Designing a nanobody against a Micromonosporaceae regulatory protein

The chemical problem at this site is how to cover nonpolar side chains without stranding the polar groups around them. The target, a regulatory protein from Micromonosporaceae (possibly one domain of it), mixes both kinds across its strands and loops. Burying nonpolar surface generally pays, but each polar group taken out of water needs a new partner.

Target sequence: MKIYVDTAGKQLTASKDPEPKNDQHGKQRNEKDTGRPLWSTQVFVMDETGGEVIAVTTAGEKPSVRQGQLVQPVQLEAVPWSMEQNGKARSGVSFRAAEIKAVEVRTAK

Starting nanobody: QVQLQESGGGLVQAGGSLRLSCAVSGIAVSKVTVYWYRQAPGKQRELVAIINKHGYKLYADSAKGRFTISRDNTKNTVYLQMDNLKPEDTAVYYCNAIRGLDSYWGQGTQVTVSS

Co-folded model of the target and the binder:
């Protein structure tokens, strides 16, 4: 079951330029089914109740976004994960999207 | 017209404090999301802090625990209180206000932290 994130009413800002999503050896990881390279884009997500920082994984072309731009992830999915580390349960949520687009804004005067 | 003017920068010794101001004219500051960015020579501009139009705040890791963003609707001004300053905080600081698809930038204020 896929969990899609509703971004309506949220303001999303790229906090860094997209970076290759690398394995422990510094090699860019690939999506298993397609072989497409993986990218990670850090995003500030804010709404009227608060905000958080997430990392959004995409596959294929490097996202055409830059630090400081408003962005819109396409089909943003929350992927819950869990693991045991040193006898303790660890869990979290990862995020992926089909792509990340810059939201066109203008310097208005 | 909407205009943003930063002020409050200057030279300060490490461990010191500065308060930056972003004076907004032409729109109520309660109707925009305001960002503080900084850019050191030879580096990419980096996001420091955000206050959205509802008053909620978010900080970059480099700013957490040392910097505080706030807003005064009466003075139509957003502040960045910077405490325990380090030489690494040396940069030009910019405010950016966003309303919908419109983006407004100030001209920046220099902050220099000496060791």
């Amino acid at each position: 079951m896929k969990i899609y994130v509703d971004t309506a009413g949220k303001q999303l800002t790229a906090s860094k330029d997209p970076e290759p999503k690398n394995d422990q050896h510094g090699k860019q990881r690939n999506e298993k089914d397609t072989g497409r390279p993986l990218w990670s884009t850090q995003v500030f997500v804010m709404d009227e109740t608060g905000g958080e920082v997430i990392a959004v994984t995409t596959a294929g072309e490097k996202p055409s976004v830059r630090q400081g731009q408003l962005v819109q992830p396409v089909q943003l999915e929350a992927v819950p994960w869990s693991m045991e580390q040193n006898g303790k349960a660890r869990s979290g949520v990862s995020f992926r999207a089909a792509e990340i687009k810059a939201v066109e804004v203008r310097t208005a005067k | 017209q909407v205009q943003l003017q930063e002020s409050g920068g200057g030279l300060v010794q490490a461990g010191g404090s500065l308060r930056l101001s972003c004076a907004v004219s032409g729109i109520a500051v309660s109707k925009v999301t305001v960002y503080w960015y900084r850019q050191a020579p030879g580096k990419q501009r980096e996001l420091v802090a955000i206050i959205n139009k509802h008053g909620y705040k978010l900080y970059a890791d480099s700013a957490k625990g040392r910097f505080t963003i706030s807003r005064d609707n009466t003075k139509n001004t957003v502040y960045l209180q910077m405490d325990n300053l380090k030489p690494e905080d040396t940069a030009v600081y910019y405010c950016n206000a966003i309303r919908g698809l419109d983006s407004y930038w100030g001209q920046g204020t220099q902050v220099t932290v000496s060791s």

All structures and changes in binding here come from computation, not experiment. Residues are numbered sequentially along each chain, not by an antibody scheme. Each design is made from, and compared with, the baseline, meaning the best design so far.

1. With p.Ile50Glu in the binder's CDR2, the design is predicted to bind more weakly. The swap replaces a branched hydrocarbon with a carboxylate, which is costly to bury. Neither version can be placed reliably on the target, however, so contacts cannot explain the result. The starting sequence remains the baseline.

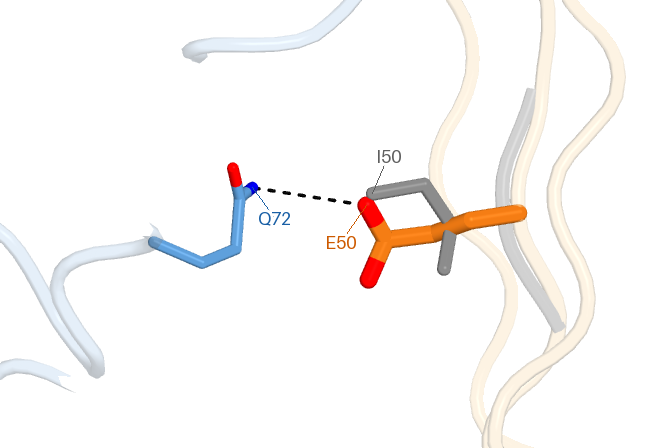
The p.Ile50Glu swap, with the old binder laid onto the new pose, shows the old side chain in gray, the new one in orange and target Gln72 in blue. These views use one predicted model apiece and draw its polar contacts as dashes; the description keeps to bonds found in a majority of the models.

2. The pair p.Asn52Gln + p.Ile98Ser gives a poorer predicted binder. One swap lengthens a CDR2 amide by a methylene, and the other trades a hydrophobic CDR3 side chain for a small hydroxyl. The binding geometry is uncertain before and after, and the loss cannot be assigned to either swap. Both are dropped.

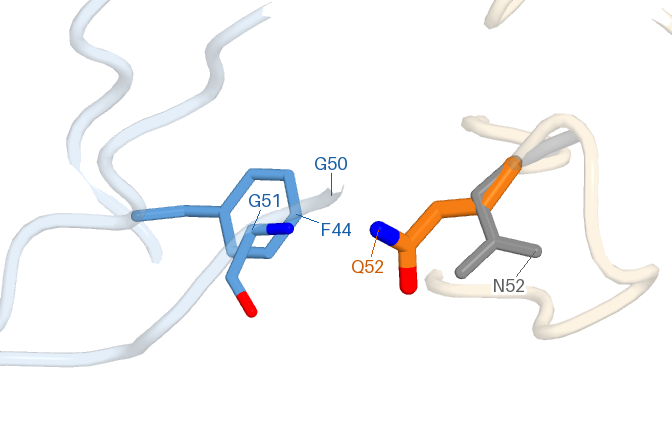
The p.Asn52Gln swap with target Phe44, Gly50 and Gly51, the old binder superposed on the new pose.

3. After p.Leu58Thr in CDR2, predicted affinity falls. Threonine is shorter and more polar than leucine and branches closer to the backbone. Without a dependable model of either complex, there is no telling which difference matters. Leucine stays in the baseline.

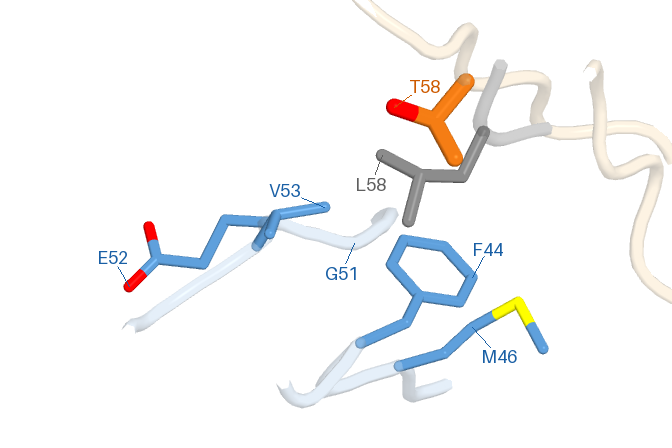
The p.Leu58Thr swap with target Phe44, Met46, Gly51, Glu52 and Val53.

4. Combining p.Thr33Leu + p.Ile98Val leaves predicted binding about the same. Unlike the baseline, this design can be placed on the target. Its CDR1 Leu33 grazes target Gln11, Thr13, Met46 and Leu70, while its CDR3 Val98 brushes target Leu70 and Val105. Such glancing contacts probably bury little surface, and neither swap is kept.

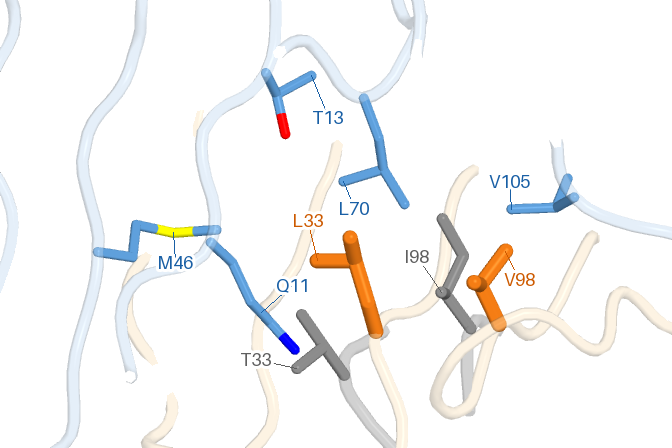
The p.Thr33Leu + p.Ile98Val swaps with target Gln11, Thr13, Met46, Leu70 and Val105.

5. With p.Tyr104Phe in CDR3, the modelled interaction is essentially unchanged. The aromatic ring stays and only its hydroxyl goes. Since neither binder has a trustworthy position on the target, this says little about what the hydroxyl might do in a formed interface. The baseline keeps tyrosine.

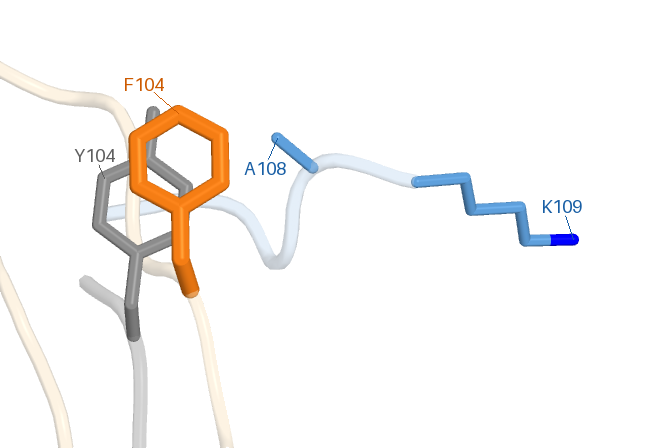
The p.Tyr104Phe swap beside target Ala108 and Lys109.

6. The design with p.Tyr56His + p.Ser103Ala is predicted to bind far more tightly. An uncertain placement gives way to a defined one. In CDR2, His56 hydrogen-bonds to the backbone of target Glu48 and Gly50 and rests against target Thr49 and Gly50. In CDR3, Ala103 forms main-chain hydrogen bonds with the backbone of target Arg106 and Ala108. Anchoring two loops to target backbone plausibly fixes the orientation, though neither swap can be credited alone. Both enter the baseline.

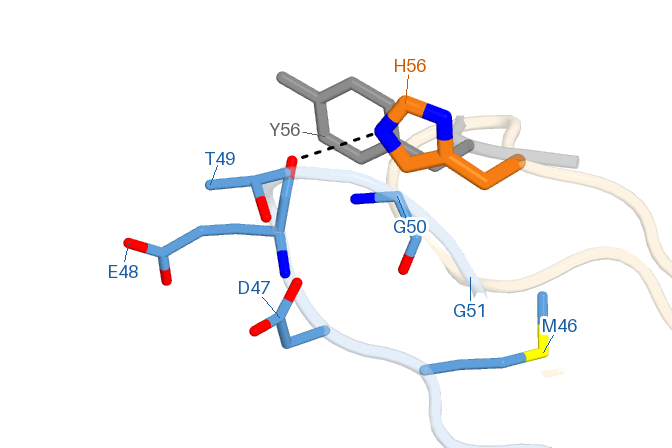
The p.Tyr56His swap with target Met46, Asp47, Glu48, Thr49, Gly50 and Gly51.

7. After p.Ile50Ser, predicted affinity falls sharply. In the baseline, binder Ile50 sits against target Thr13, Phe44 and Met46, a largely nonpolar patch on the strands. With serine, the complex is no longer reliably modelled. A small polar side chain probably leaves that patch poorly covered, a reading that also fits the glutamate in design 1. Isoleucine stays.

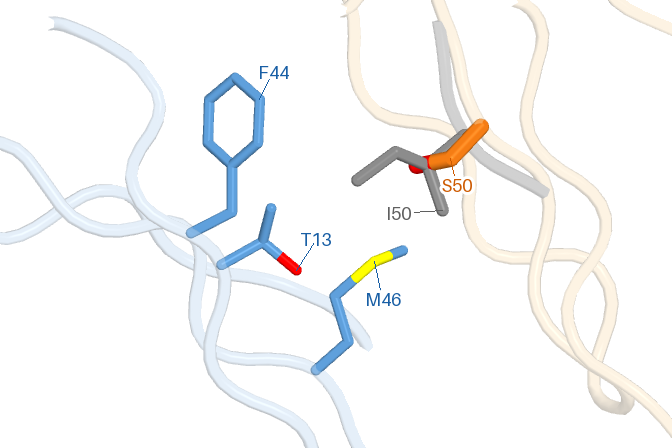
The p.Ile50Ser variant laid onto the earlier design's pose, with target Thr13, Phe44 and Met46.

8. The pair p.Asn52Tyr + p.Asp102Pro makes a much poorer predicted binder. Beforehand, binder Asn52 lies against target Met46 and hydrogen-bonds to the backbone of target Asp47. Binder Asp102 contacts target Arg106 and Ala108, forming a salt bridge with the arginine. The variant has no dependable placement. Tyrosine may be too bulky for the amide's niche, while proline removes the charge and constrains CDR3. Either could be responsible, and both are discarded.

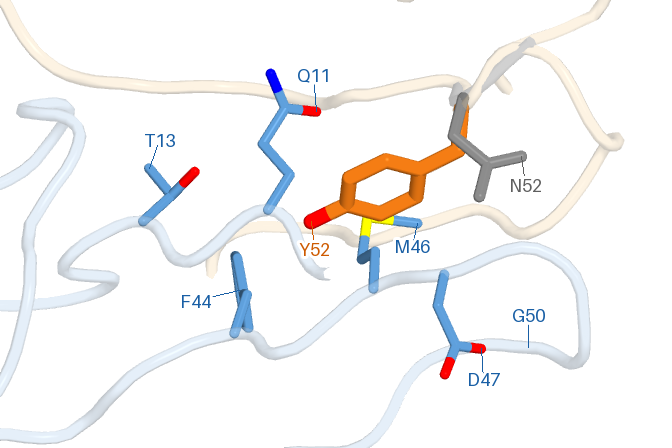
The p.Asn52Tyr swap overlaid on the earlier design's pose, with target Gln11, Thr13, Phe44, Met46, Asp47 and Gly50.

9. With p.Tyr59Ile + p.Ala103Pro, the modelled interaction gets much weaker. Binder Tyr59 only skims target Phe44 in the baseline, whereas binder Ala103 pairs with the backbone of target Arg106 and Ala108. Proline has no amide hydrogen to donate, so it may break that pairing. The variant's geometry is uncertain, though, and the swap at 59 could matter as much. Neither is retained.

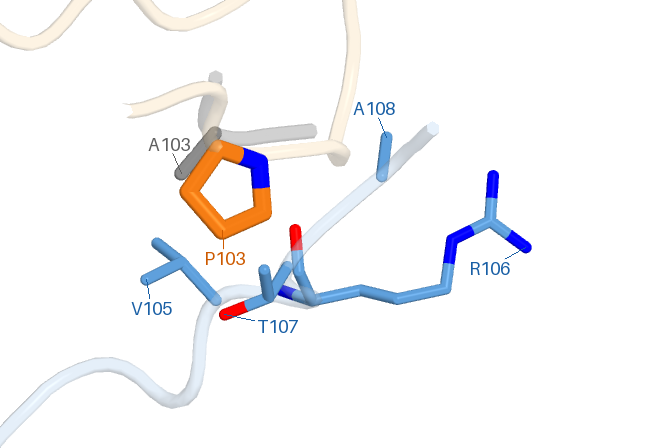
The p.Ala103Pro swap set onto the earlier design's pose, with target Val105, Arg106, Thr107 and Ala108.

10. The design with p.Tyr35Phe in CDR1 is predicted to bind more weakly. Binder Tyr35 hydrogen-bonds to target Gln11 and Thr13 and leans on the latter. Phenylalanine makes only light contact with those two and with target Gly68 and Leu70. A backbone hydrogen bond from binder Leu47 to target Gln67 also disappears. The hydroxyl seems both to satisfy polar partners and to help seat the binder, and tyrosine stays.

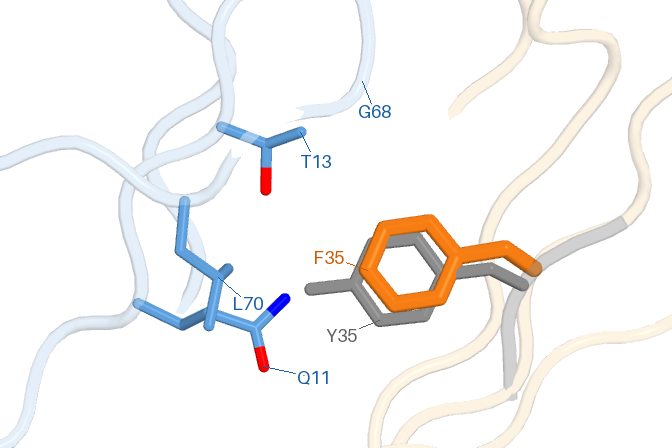
The p.Tyr35Phe swap among target Gln11, Thr13, Gly68 and Leu70.

11. After p.Thr33Ser, predicted affinity rises. Binder Thr33 both hydrogen-bonds to target Gln11 and presses against it. Serine keeps the bond without the packing, and binder Tyr35 now settles against that glutamine. Removing the methyl group may let the target side chain fit more closely to the aromatic ring. Ser33 joins the baseline.

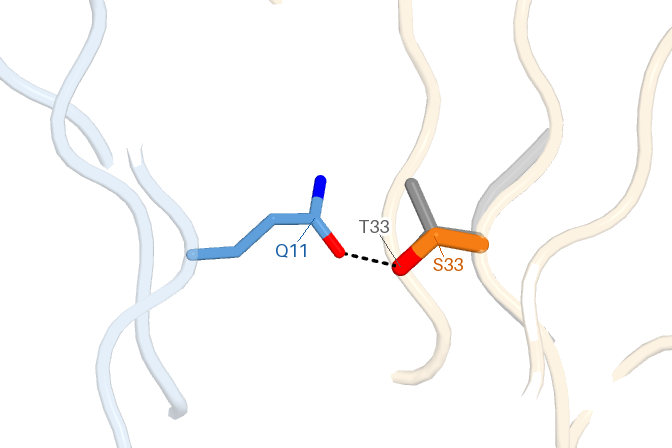
The p.Thr33Ser swap next to target Gln11.

12. Combining p.His54Tyr + p.Leu58Ala gives a far better predicted binder. Binder His54 contacts target Glu48, and tyrosine extends that coverage to target Asp47. At binder position 58, alanine keeps leucine's contacts with target Phe44 and Met46 but gives up target Gly51. The larger ring may cover more surface while the smaller side chain eases crowding, but their contributions are not separated. Both are carried forward.

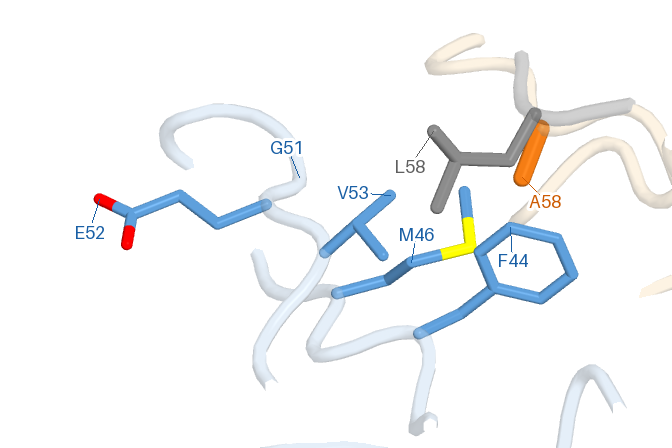
The p.Leu58Ala swap with target Phe44, Met46, Gly51, Glu52 and Val53.

13. With p.Tyr35Trp + p.Tyr104Val, predicted affinity falls steeply. In the baseline, binder Tyr35 hydrogen-bonds to target Gln11 and Thr13 and nestles against them and target Leu70. Binder Tyr104 lies along target Ala108 and Lys109. The variant cannot be positioned with confidence. Tryptophan is bulkier and lacks the hydroxyl, and valine has less reach than tyrosine, so either or both may be at fault. The baseline keeps both tyrosines.

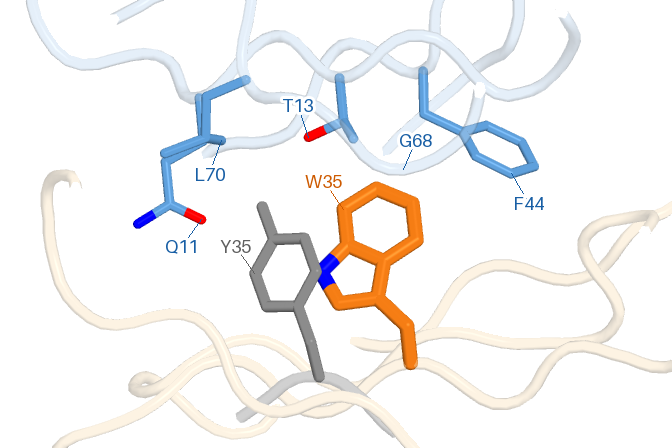
The p.Tyr35Trp swap with target Gln11, Thr13, Phe44, Gly68 and Leu70.

14. The design with p.Tyr59Trp in CDR2 is predicted to bind much more weakly. Either ring makes only marginal contact with target Phe44. Elsewhere, binder Leu47 gains packing against target Gln67, and binder Tyr35 loses its packing against target Gln11. The interface may shift a little, but these contacts do not explain so large a loss. Tyr59 stays.

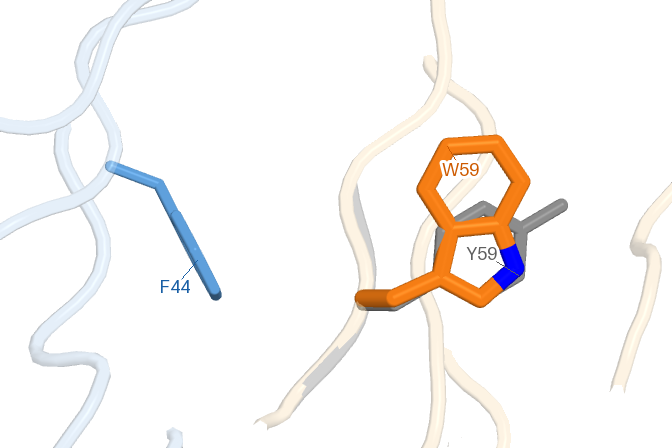
The p.Tyr59Trp swap near target Phe44.

15. After p.Ile50Leu + p.Asp102Glu, the modelled interaction gets far weaker. Binder Leu50 meets the same target residues as isoleucine: Thr13, Phe44 and Met46. Binder Asp102, which in this baseline rests on target Ala108 without its earlier salt bridge, becomes a glutamate in loose contact with target Val105, Arg106 and Ala108. Packing is also lost between binder Tyr35 and target Gln11, and between binder Ala103 and target Val105. Both swaps preserve chemical character, which suggests that shape matters at one or both positions. Neither is kept.

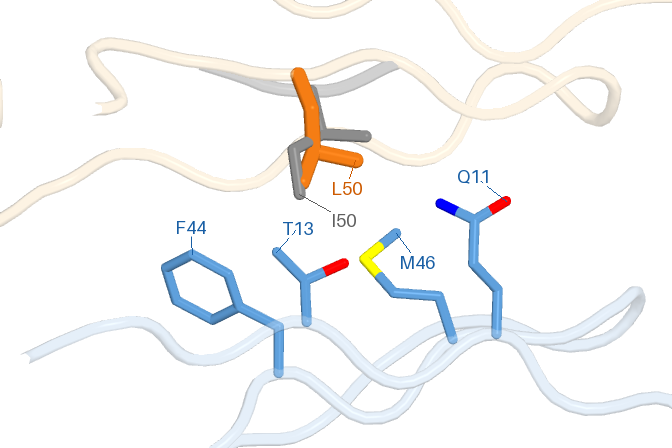
The p.Ile50Leu swap with target Gln11, Thr13, Phe44 and Met46.

16. The pair p.Ser33Thr + p.Ala103Gln yields a much poorer predicted binder. Binder Thr33 keeps the hydrogen bond to target Gln11 and presses on it again, while binder Tyr35 loses its packing there, reversing design 11. Binder Gln103 retains alanine's backbone pairing and contact with target Val105, adding packing and a hydrogen bond to target Thr107. Binder Leu47 and Ile98 gain contact with target Gln67 and Val105, respectively. The reversal probably contributes, but the contacts do not account for the size of the drop. The baseline stands.

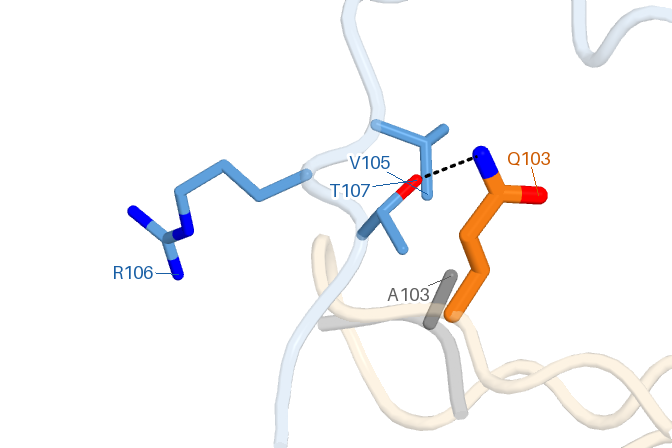
The p.Ala103Gln swap with target Val105, Arg106 and Thr107.

The best overall is design 12, which carries p.Thr33Ser + p.His54Tyr + p.Tyr56His + p.Leu58Ala + p.Ser103Ala. It has a confidently modelled interface and is predicted to bind far more tightly than the starting nanobody.

Final sequence: QVQLQESGGGLVQAGGSLRLSCAVSGIAVSKVSVYWYRQAPGKQRELVAIINKYGHKAYADSAKGRFTISRDNTKNTVYLQMDNLKPEDTAVYYCNAIRGLDAYWGQGTQVTVSS

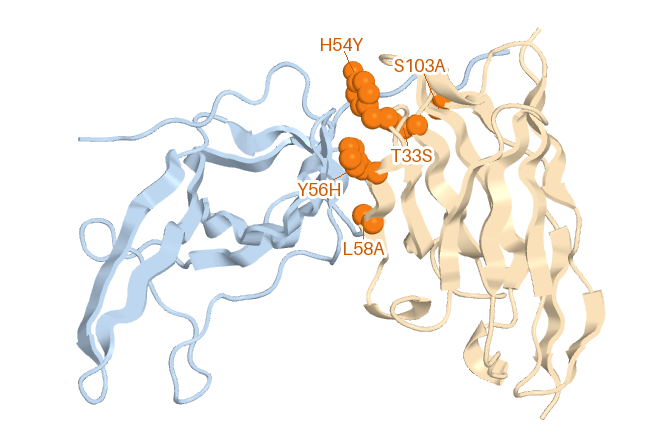
The whole final complex, with the target in pale blue, the binder in pale orange and the side chains that differ from the start as orange spheres.

On the target's strands, the predictions favor closely fitted nonpolar cover for Phe44 and Met46, supplied by binder Ile50 and Ala58. Smaller is not automatically better at 58, since threonine fares worse than leucine and alanine appears only alongside Tyr54. For target Gln11 and Thr13, they favor hydroxyls: tyrosine at binder position 35 and a compact serine at 33. The framework also takes part in the model, with binder Tyr37 and Leu47 meeting target Gly68 and binder Asp61 forming a salt bridge with target Lys16, though no swap tests these positions.

Around that center, the favored design engages target backbone. Binder Asn52 and His56 offer modest-sized polar side chains to the target's Asp47 to Gly50 turn, with the ring of binder Tyr54 alongside. In CDR3, Leu101 and Ala103 pair their main chain with the target's Arg106 to Ala108 stretch, while binder Asp102 and Tyr104 add packing.

The predictions argue against polar residues at binder position 50, losing the hydroxyl at 35, and tryptophan at 59. With less certainty, because the swaps come in pairs, they also disfavor proline at 102 or 103 and larger side chains at 52. Neither a conservative swap nor an added contact guarantees tighter predicted binding on this surface.